# Nanobody substitutions against a *Pomacea canaliculata* rhodanese domain protein

The surface covered by the binder is a patch of helices and loops on a rhodanese domain-containing protein from *Pomacea canaliculata*. The binder is a 121-residue nanobody. Nothing here is assayed: all structures and effects on binding are computed.

Target sequence: MIRAKFPTVEYITTNTLTKWLGRADERKIILMDCRAPEEYNVSHLEGAHCVDWKNGDPCQLLSSLPSDKPHTVVCYCSVGYRSSVMAQKLQQYLATAESAFPVGSISVYNLEGSLFKWANEGRPMVDSRGQATRMCHPFSATWGLLLEKQLRNWGSSEK

Starting nanobody: EVQLVESGGGLVQPGGSLRLSCAASGSLSNVMAMAWYRQAPGKGRELVAGIVGDGIALYADSVKGRFTISRDNAKNTLYLQMNSLRPEDTAVYYCAFEILDYRRSDLEYYWGQGTLVTVSS

The predicted pose of the binder on its target:
Amino acid sequence: MIRAKFPTVEYITTNTLTKWLGRADERKIILMDCRAPEEYNVSHLEGAHCVDWKNGDPCQLLSSLPSDKPHTVVCYCSVGYRSSVMAQKLQQYLATAESAFPVGSISVYNLEGSLFKWANEGRPMVDSRGQATRMCHPFSATWGLLLEKQLRNWGSSEK
Amino acid sequence: EVQLVESGGGLVQPGGSLRLSCAASGSLSNVMAMAWYRQAPGKGRELVAGIVGDGIALYADSVKGRFTISRDNAKNTLYLQMNSLRPEDTAVYYCAFEILDYRRSDLEYYWGQGTLVTVSS
């Protein structure tokens, strides 16, 4: 149970994120793709940063953000586990005295259903060249059964 | 480390049933999925069924409606109930646990030694 392991992590739906991305000039959204580079290279949300969910330093990951403006960070991976870890790390950093950000100035969310739900719903993605694609890396043979068969693309990896 | 021990294989006639068990021990943190694979002679290993998250059972098309995967969390044991067995189900069946490595990116697979299922008249 991903939510049970990360009870402080907040979620947004794919529908809400779609609406927020459609109004980007009203909301500053940072997308963090918490998957491996080979997964990211098959497809990702346009503008998403490929981040190291396990070893990424929250301070470094947020270092380019102006501290005088509010920001929304949305983490996702294939199914929500790796991105929950990342979201929790970001929230914990933001709560420390070492954070450069005022309390409440950065909102951190995990994408509910993550990339598999996004892809299964036919929502927009781009490949490593920025071209529109519907394909999605299935993560593993077992987890990939949750991704519609016609959307599965292993890229250069074999599973 | 994780150790997996399968049991329950054997010889059965077409239409028969078997129940496979996989007892798991060791460091079971960060288990992303538990699965049964099979490998028929001369073929590659293929996924049969898996449990992901906290209990979502998933099946290959070839076994849907005939096989049921389940887990006993208290015993750390994975089961595969195989009904309406066919000669095409003949294979060595492997239990696999998919564990996220603390290193970047990759799932690590732990495998049992396999248990042979033979479906033959």

Numbering runs sequentially along each chain and follows no antibody scheme. Each round makes substitutions in the parent, the best binder so far, and is compared with it.

## Round 1: positions 100 and 104

The CDR3 substitutions are L to A at position 100 and R to G at position 104. L100 packs against target W53 and Y81, while R104 has no stable contact.

The variant is predicted to behave as a compromised binder and is discarded. A100 loses its contacts, G104 only grazes target E38, and binder M32 stops packing against target W143. Alanine is probably too short to reach the aromatic rings, although the glycine may also contribute.

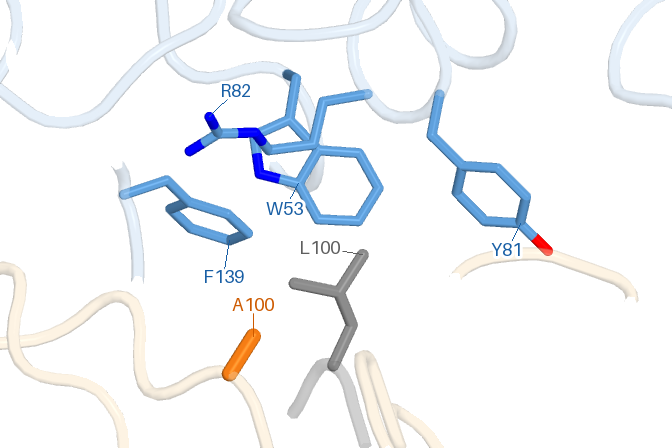
L to A at position 100 near target W53, Y81, R82 and F139, with the old side chain gray, the new one orange and target residues blue. Only one of the repeated predictions is pictured each time, with dashes for its possible hydrogen bonds; the description keeps to bonds found in a majority of the models.

## Round 2: positions 29, 31, 34 and 99

CDR1 receives S to F at position 29, V to I at 31 and M to Q at 34, and CDR3 receives I to L at 99. None of the original residues contacts the target consistently.

The computed verdict is neutral for binding, so the parent stays. The replacements also lack steady contacts, which likely explains the tolerance.

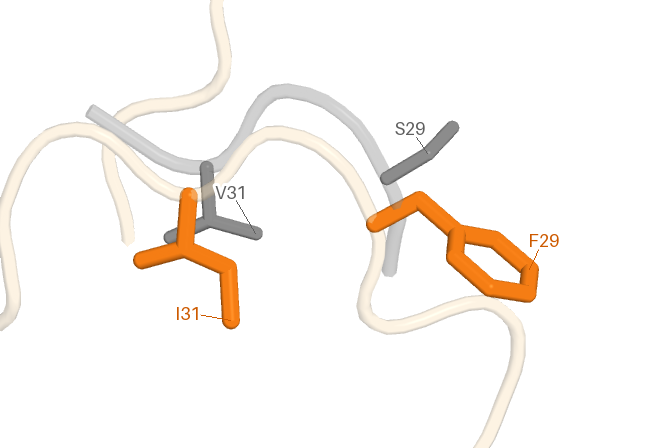
V to I at position 31 and S to F at 29, with no target residue near enough to draw.

## Round 3: positions 100 and 102

The substitutions are L to D at position 100 and Y to R at 102. L100 rests on target W53 and Y81, and Y102 lies against target K54, forming a backbone hydrogen bond with it.

According to the prediction, the pair makes the binder worse at holding the target, and it is rejected. D100 forms a salt bridge with target K54 and both packs against and hydrogen-bonds to Y81, but loses W53. R102 hardly reaches K54. The new polar bonds may not repay the cost of stripping water from a carboxylate.

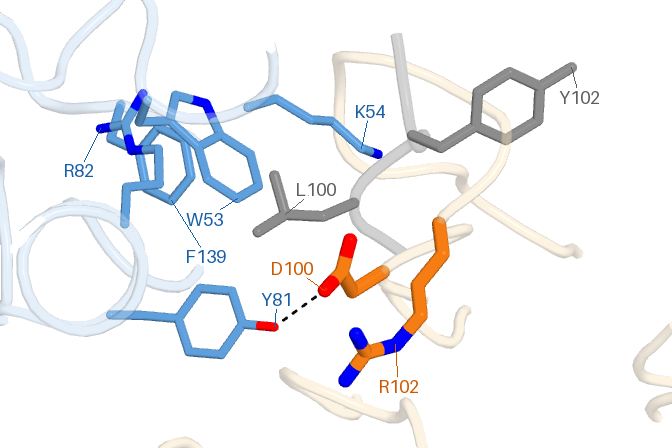
L to D at position 100 and Y to R at 102, with target W53, K54, Y81, R82 and F139.

## Round 4: positions 34, 54, 56 and 102

This round combines M to R at position 34, D to E at 54, I to L at 56 and Y to R at 102. Binder D54 touches target M1 and Y102 engages target K54, while M34 and I56 have no steady partners.

Next to the parent, the variant is predicted to bind better, and it becomes the new parent. L56 adds nonpolar packing against target L146, a plausible but unisolated source of the gain. R34 makes no stable contact, E54 brushes target M1 and K5, and R102 packs against target K54 despite their like charges.

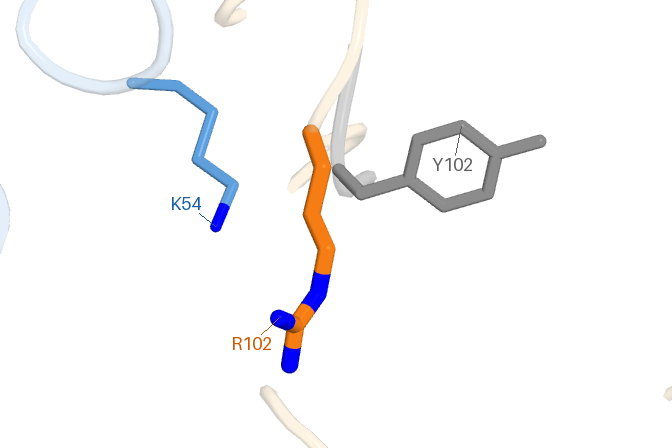
Y to R at position 102 beside target K54.

## Round 5: positions 50 and 53

CDR2 receives G to L at both positions 50 and 53. The glycines lightly touch target T142 and W143, respectively.

The variant is dropped, with far worse predicted binding. No reliable binding arrangement emerges. One or both sites may lack room for leucine or need the backbone freedom of glycine.

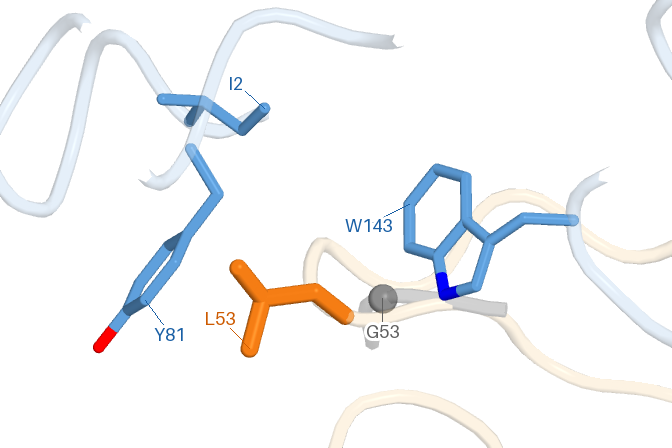
G to L at position 53, with target I2, Y81 and W143.

## Round 6: positions 33 and 54

The substitutions are A to P at position 33 and E to H at 54. A33 sits against target T142, and E54 grazes target M1 and K5.

As a result, much predicted affinity is lost, and the parent stays. The model cannot place the variant with confidence. Proline may distort CDR1 where it meets the target, but its effect is inseparable from the histidine's.

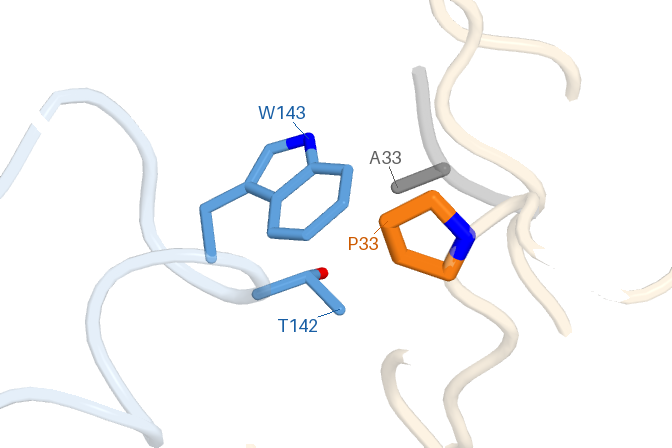
A to P at position 33, with target T142 and W143.

## Round 7: positions 52 and 102

This round makes V to M at position 52 and R to Y at 102. V52 packs against target T142 and W143, and R102 against target K54.

In the model, the variant behaves as a compromised binder and is set aside. M52 keeps the same partners, and Y102 touches target K54 and N55. These contacts do not explain the loss, though flexible methionine may fit less snugly than compact valine.

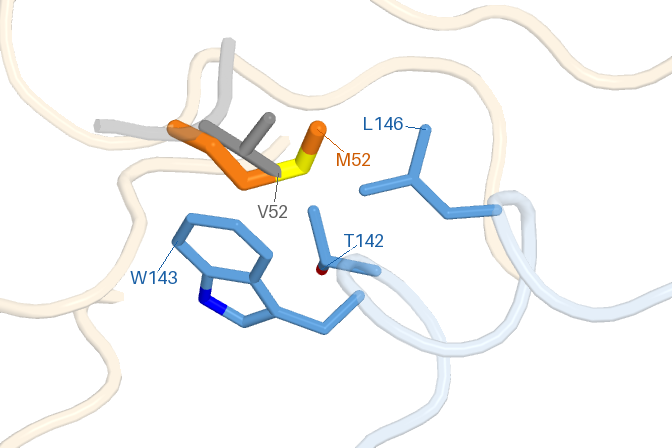
V to M at position 52, with target T142, W143 and L146.

## Round 8: positions 33 and 107

The substitutions are A to Y at position 33 and L to M at 107. A33 meets target T142, while L107 rests on target F139 and S140.

The predicted verdict is strongly destabilizing for binding, and neither change is kept. The complex has no dependable modelled geometry. Tyrosine probably overfills the space that alanine occupies, although methionine may share responsibility.

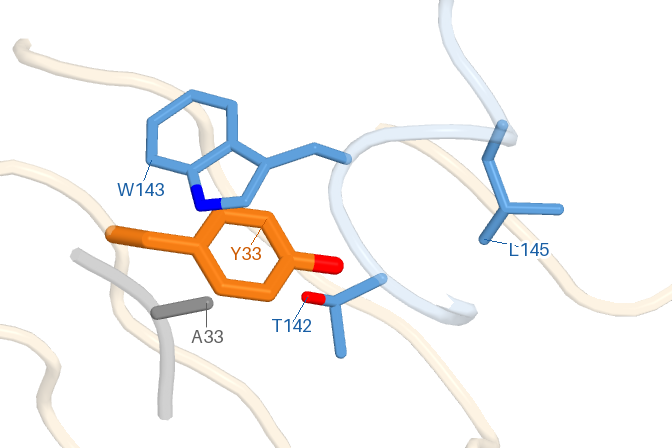
A to Y at position 33, with target T142, W143 and L145.

## Round 9: positions 55 and 105

The round introduces G to R at position 55 and S to I at 105. G55 has no regular contact, whereas S105 touches and hydrogen-bonds to target W53.

The prediction leaves the binder no better or worse at holding the target, so the parent remains. R55 finds no partner, and I105 packs against target A36. Binder L100 loses packing with target F139, as does binder R102 with target K54. Gains and losses may roughly cancel.

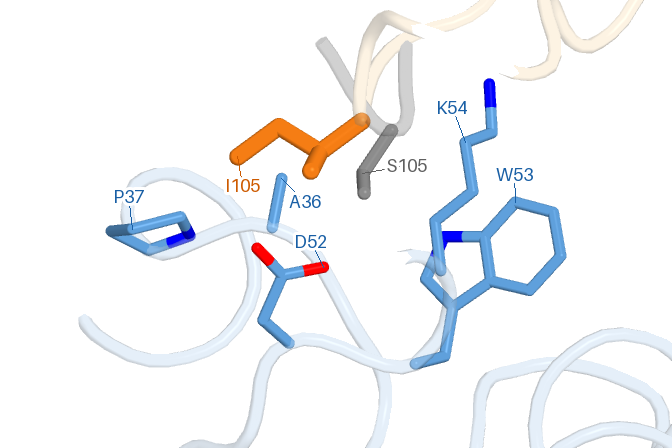
S to I at position 105, with target A36, P37, D52, W53 and K54.

## Round 10: positions 102 and 105

The substitutions are R to Y at position 102 and S to R at 105. R102 lies against the like-charged target K54, and S105 bonds to target W53.

The variant is expected to bind about as well as the parent and is not adopted. Y102 still packs against target K54, and R105 trades W53 for a salt bridge with target E38. Binder D106 now approaches target E39, a repulsion that may offset the benefit.

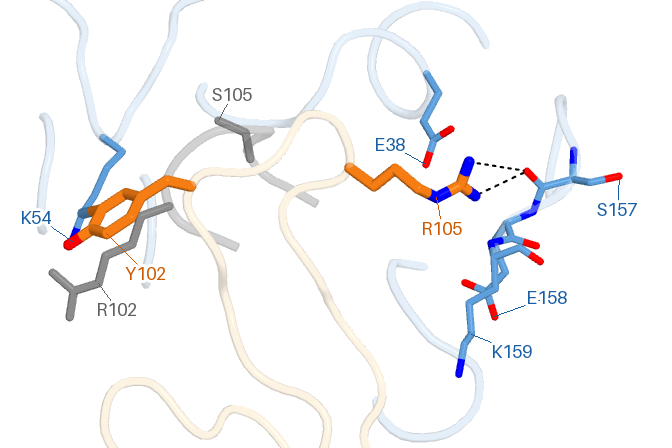
S to R at position 105 and R to Y at 102, with the old binder laid onto the new pose near target E38, K54, S157, E158 and K159.

## Round 11: positions 105 and 106

CDR3 receives S to G at position 105 and D to R at 106. S105 contacts target W53, and D106 sits near the similarly negative target E38.

The variant is kept as the new parent, with better predicted binding. G105 hydrogen-bonds to target W53 through its backbone, and binder Y109 gains a hydrogen bond to the backbone of target A141. Binder L100 and R102 lose packing with target F139 and K54, respectively. R106 has no steady contact here, so relief of charge repulsion is a plausible explanation, though glycine may also help.

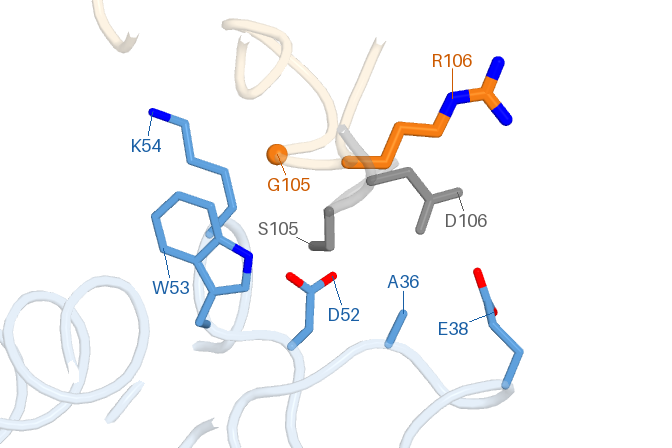
S to G at position 105 and D to R at 106, with target A36, E38, D52, W53 and K54.

## Round 12: positions 32 and 33

The substitutions are M to L at position 32 and A to L at 33. M32 packs among target Y81, F139 and W143, with a backbone hydrogen bond to W143. A33 touches target T142.

Predicted affinity falls sharply as a result, and the pair is rejected. No trustworthy complex is obtained. Branched leucine may fit the aromatic cluster poorly, and this third unfavorable variant involving position 33 suggests little room there, although none changes it alone.

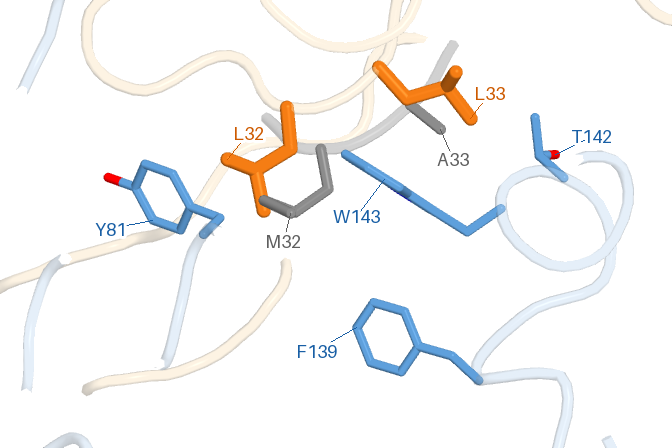
M to L at position 32 and A to L at 33, with target Y81, F139, T142 and W143.

## Round 13: positions 54 and 102

This round makes E to D at position 54 and R to Y at 102. E54 packs against target M1, and R102 forms a backbone hydrogen bond with target K54.

The modelled variant behaves as a compromised binder, leaving the parent in place. D54 keeps target M1 and hydrogen-bonds to its backbone. Y102 retains the backbone bond, packs against target W53 and K54, and hydrogen-bonds to Y81. Binder R103 loses its backbone bond to target N55, but the otherwise richer contacts do not account for the decline.

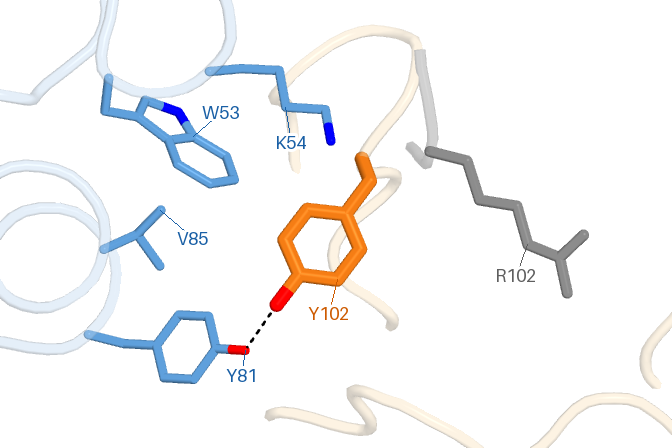
R to Y at position 102, with target W53, K54, Y81 and V85.

## Round 14: positions 28 and 109

The substitutions are L to I at position 28 and Y to F at 109. L28 has no stable contact, while Y109 hydrogen-bonds to the backbone of target A141 and packs against target K159.

The computed verdict is stabilizing for binding, and the variant becomes the parent. I28 has no steady partner, and F109 only skims target S140. Binder framework residues Y37 and L47 gain packing against target A141 and T142, respectively. Removing the hydroxyl may let the framework settle closer, although neither substitution is tested alone.

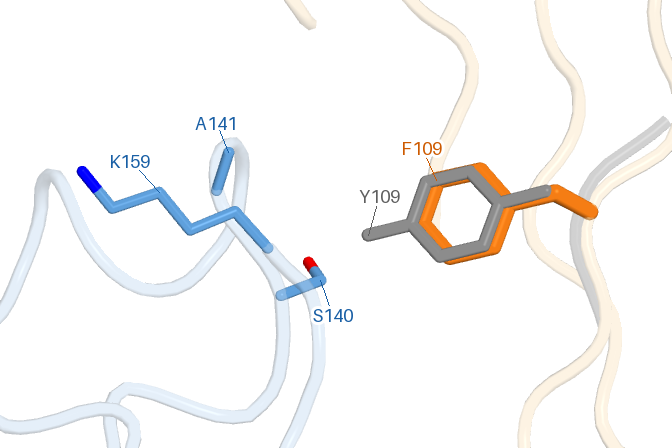
Y to F at position 109, with target S140, A141 and K159.

## Round 15: positions 98 and 106

CDR3 receives E to A at position 98 and R to T at 106. E98 hydrogen-bonds to target S140 and T142. In this parent, R106 packs against target A36 and forms a salt bridge with E38.

According to the prediction, the binder becomes far worse at holding the target, and the variant is discarded. Its placement is uncertain. Alanine cannot make the side-chain hydrogen bonds, nor threonine the salt bridge, so either loss could be responsible.

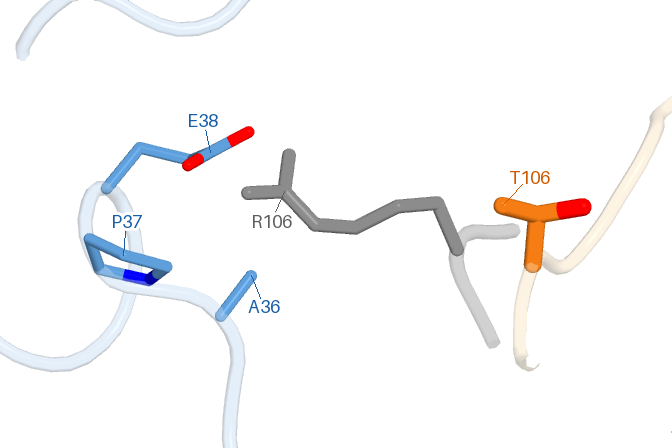
R to T at position 106, with the variant laid onto the parent's pose near target A36, P37 and E38.

## Round 16: positions 106 and 107

The substitutions are R to D at position 106 and L to W at 107. R106 engages target A36 and E38, and L107 packs against target F139.

Next to the parent, the variant is predicted to bind worse and is not retained. D106 has no stable contact. W107 packs against target F139, S140 and W143 and hydrogen-bonds to the F139 backbone. However, binder M32 loses target F139, binder Y37 loses target A141, and binder E98 loses its bond to target S140. The bulky ring may displace its neighbors, compounding the missing salt bridge.

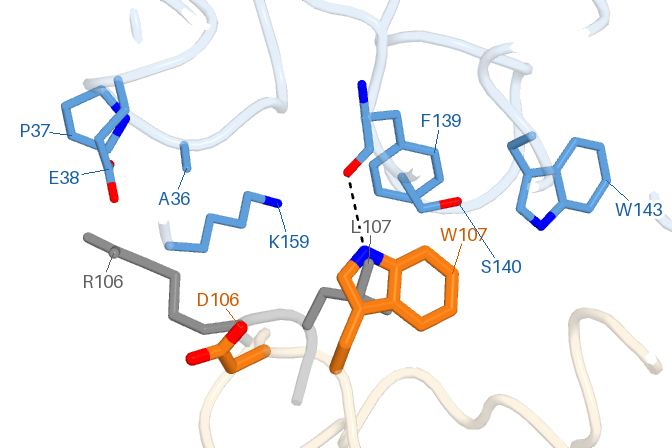
L to W at position 107 and R to D at 106, with target A36, P37, E38, F139, S140, W143 and K159.

## Round 17: positions 59 and 107

The round introduces Y to W at position 59 and L to Y at 107. Y59 just reaches target L145, and L107 rests on target F139.

The variant is dropped, as its predicted binding is far worse. The model finds no convincing arrangement. Every variant replacing L107 fares worse, suggesting that leucine's shape suits this site, but each carries a second substitution.

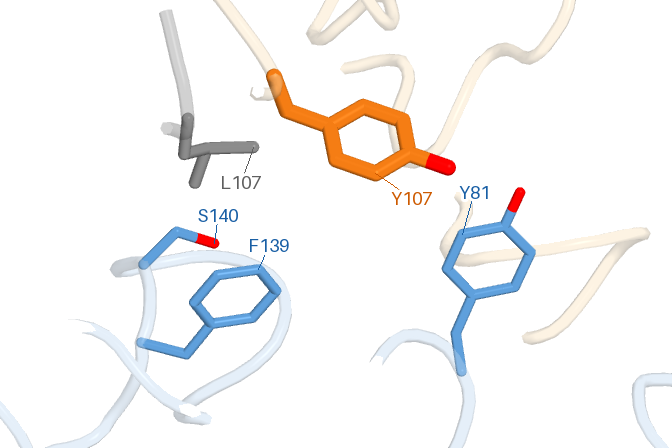
L to Y at position 107, with the variant laid onto the parent's pose near target Y81, F139 and S140.

## The final design and what the target favors

The best design comes from round 14 and is predicted to bind far better than the start, with a confidently modelled interface. It carries I28, R34, E54, L56, R102, G105, R106 and F109, accumulated in rounds 4, 11 and 14.

Final nanobody: EVQLVESGGGLVQPGGSLRLSCAASGSISNVMARAWYRQAPGKGRELVAGIVGEGLALYADSVKGRFTISRDNAKNTLYLQMNSLRPEDTAVYYCAFEILDRRRGRLEFYWGQGTLVTVSS

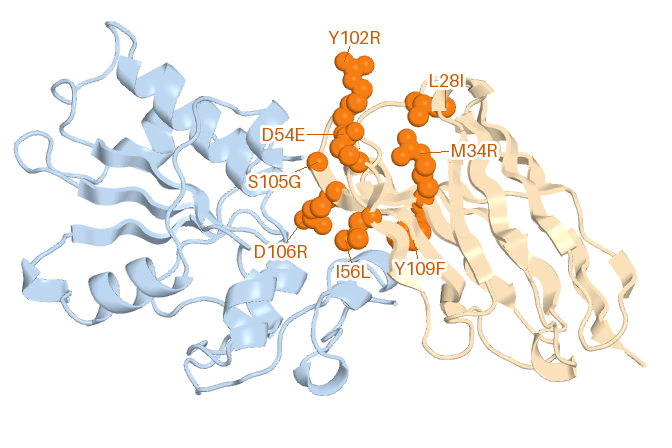
The whole final complex, with the target pale blue, the binder pale orange and side chains that differ from the start as orange spheres.

The predictions favor nonpolar side chains against the target's aromatic residues: binder M32 on Y81, F139 and W143, V52 on W143, L100 on W53 and Y81, and L107 on F139. Binder Y37, L47 and L58 cover the helical stretch containing target A141, T142, L145 and L146. Small residues appear preferable at binder positions 33, 50 and 53.

Polar anchors complete the modelled interface. Binder E98 hydrogen-bonds to target S140 and T142, binder R106 and D61 pair with target E38 and K149, and the binder backbone at 103 and 105 bonds to target N55 and W53.

With the caution that substitutions always come in groups, the predictions argue against bulk or proline at binder position 33, leucine at 50 and 53, alanine or aspartate at 100, and replacing L107. They also disfavor removing the carboxylate at 98 or placing one at 106. Extra contacts that come at the expense of these anchors are not expected to help.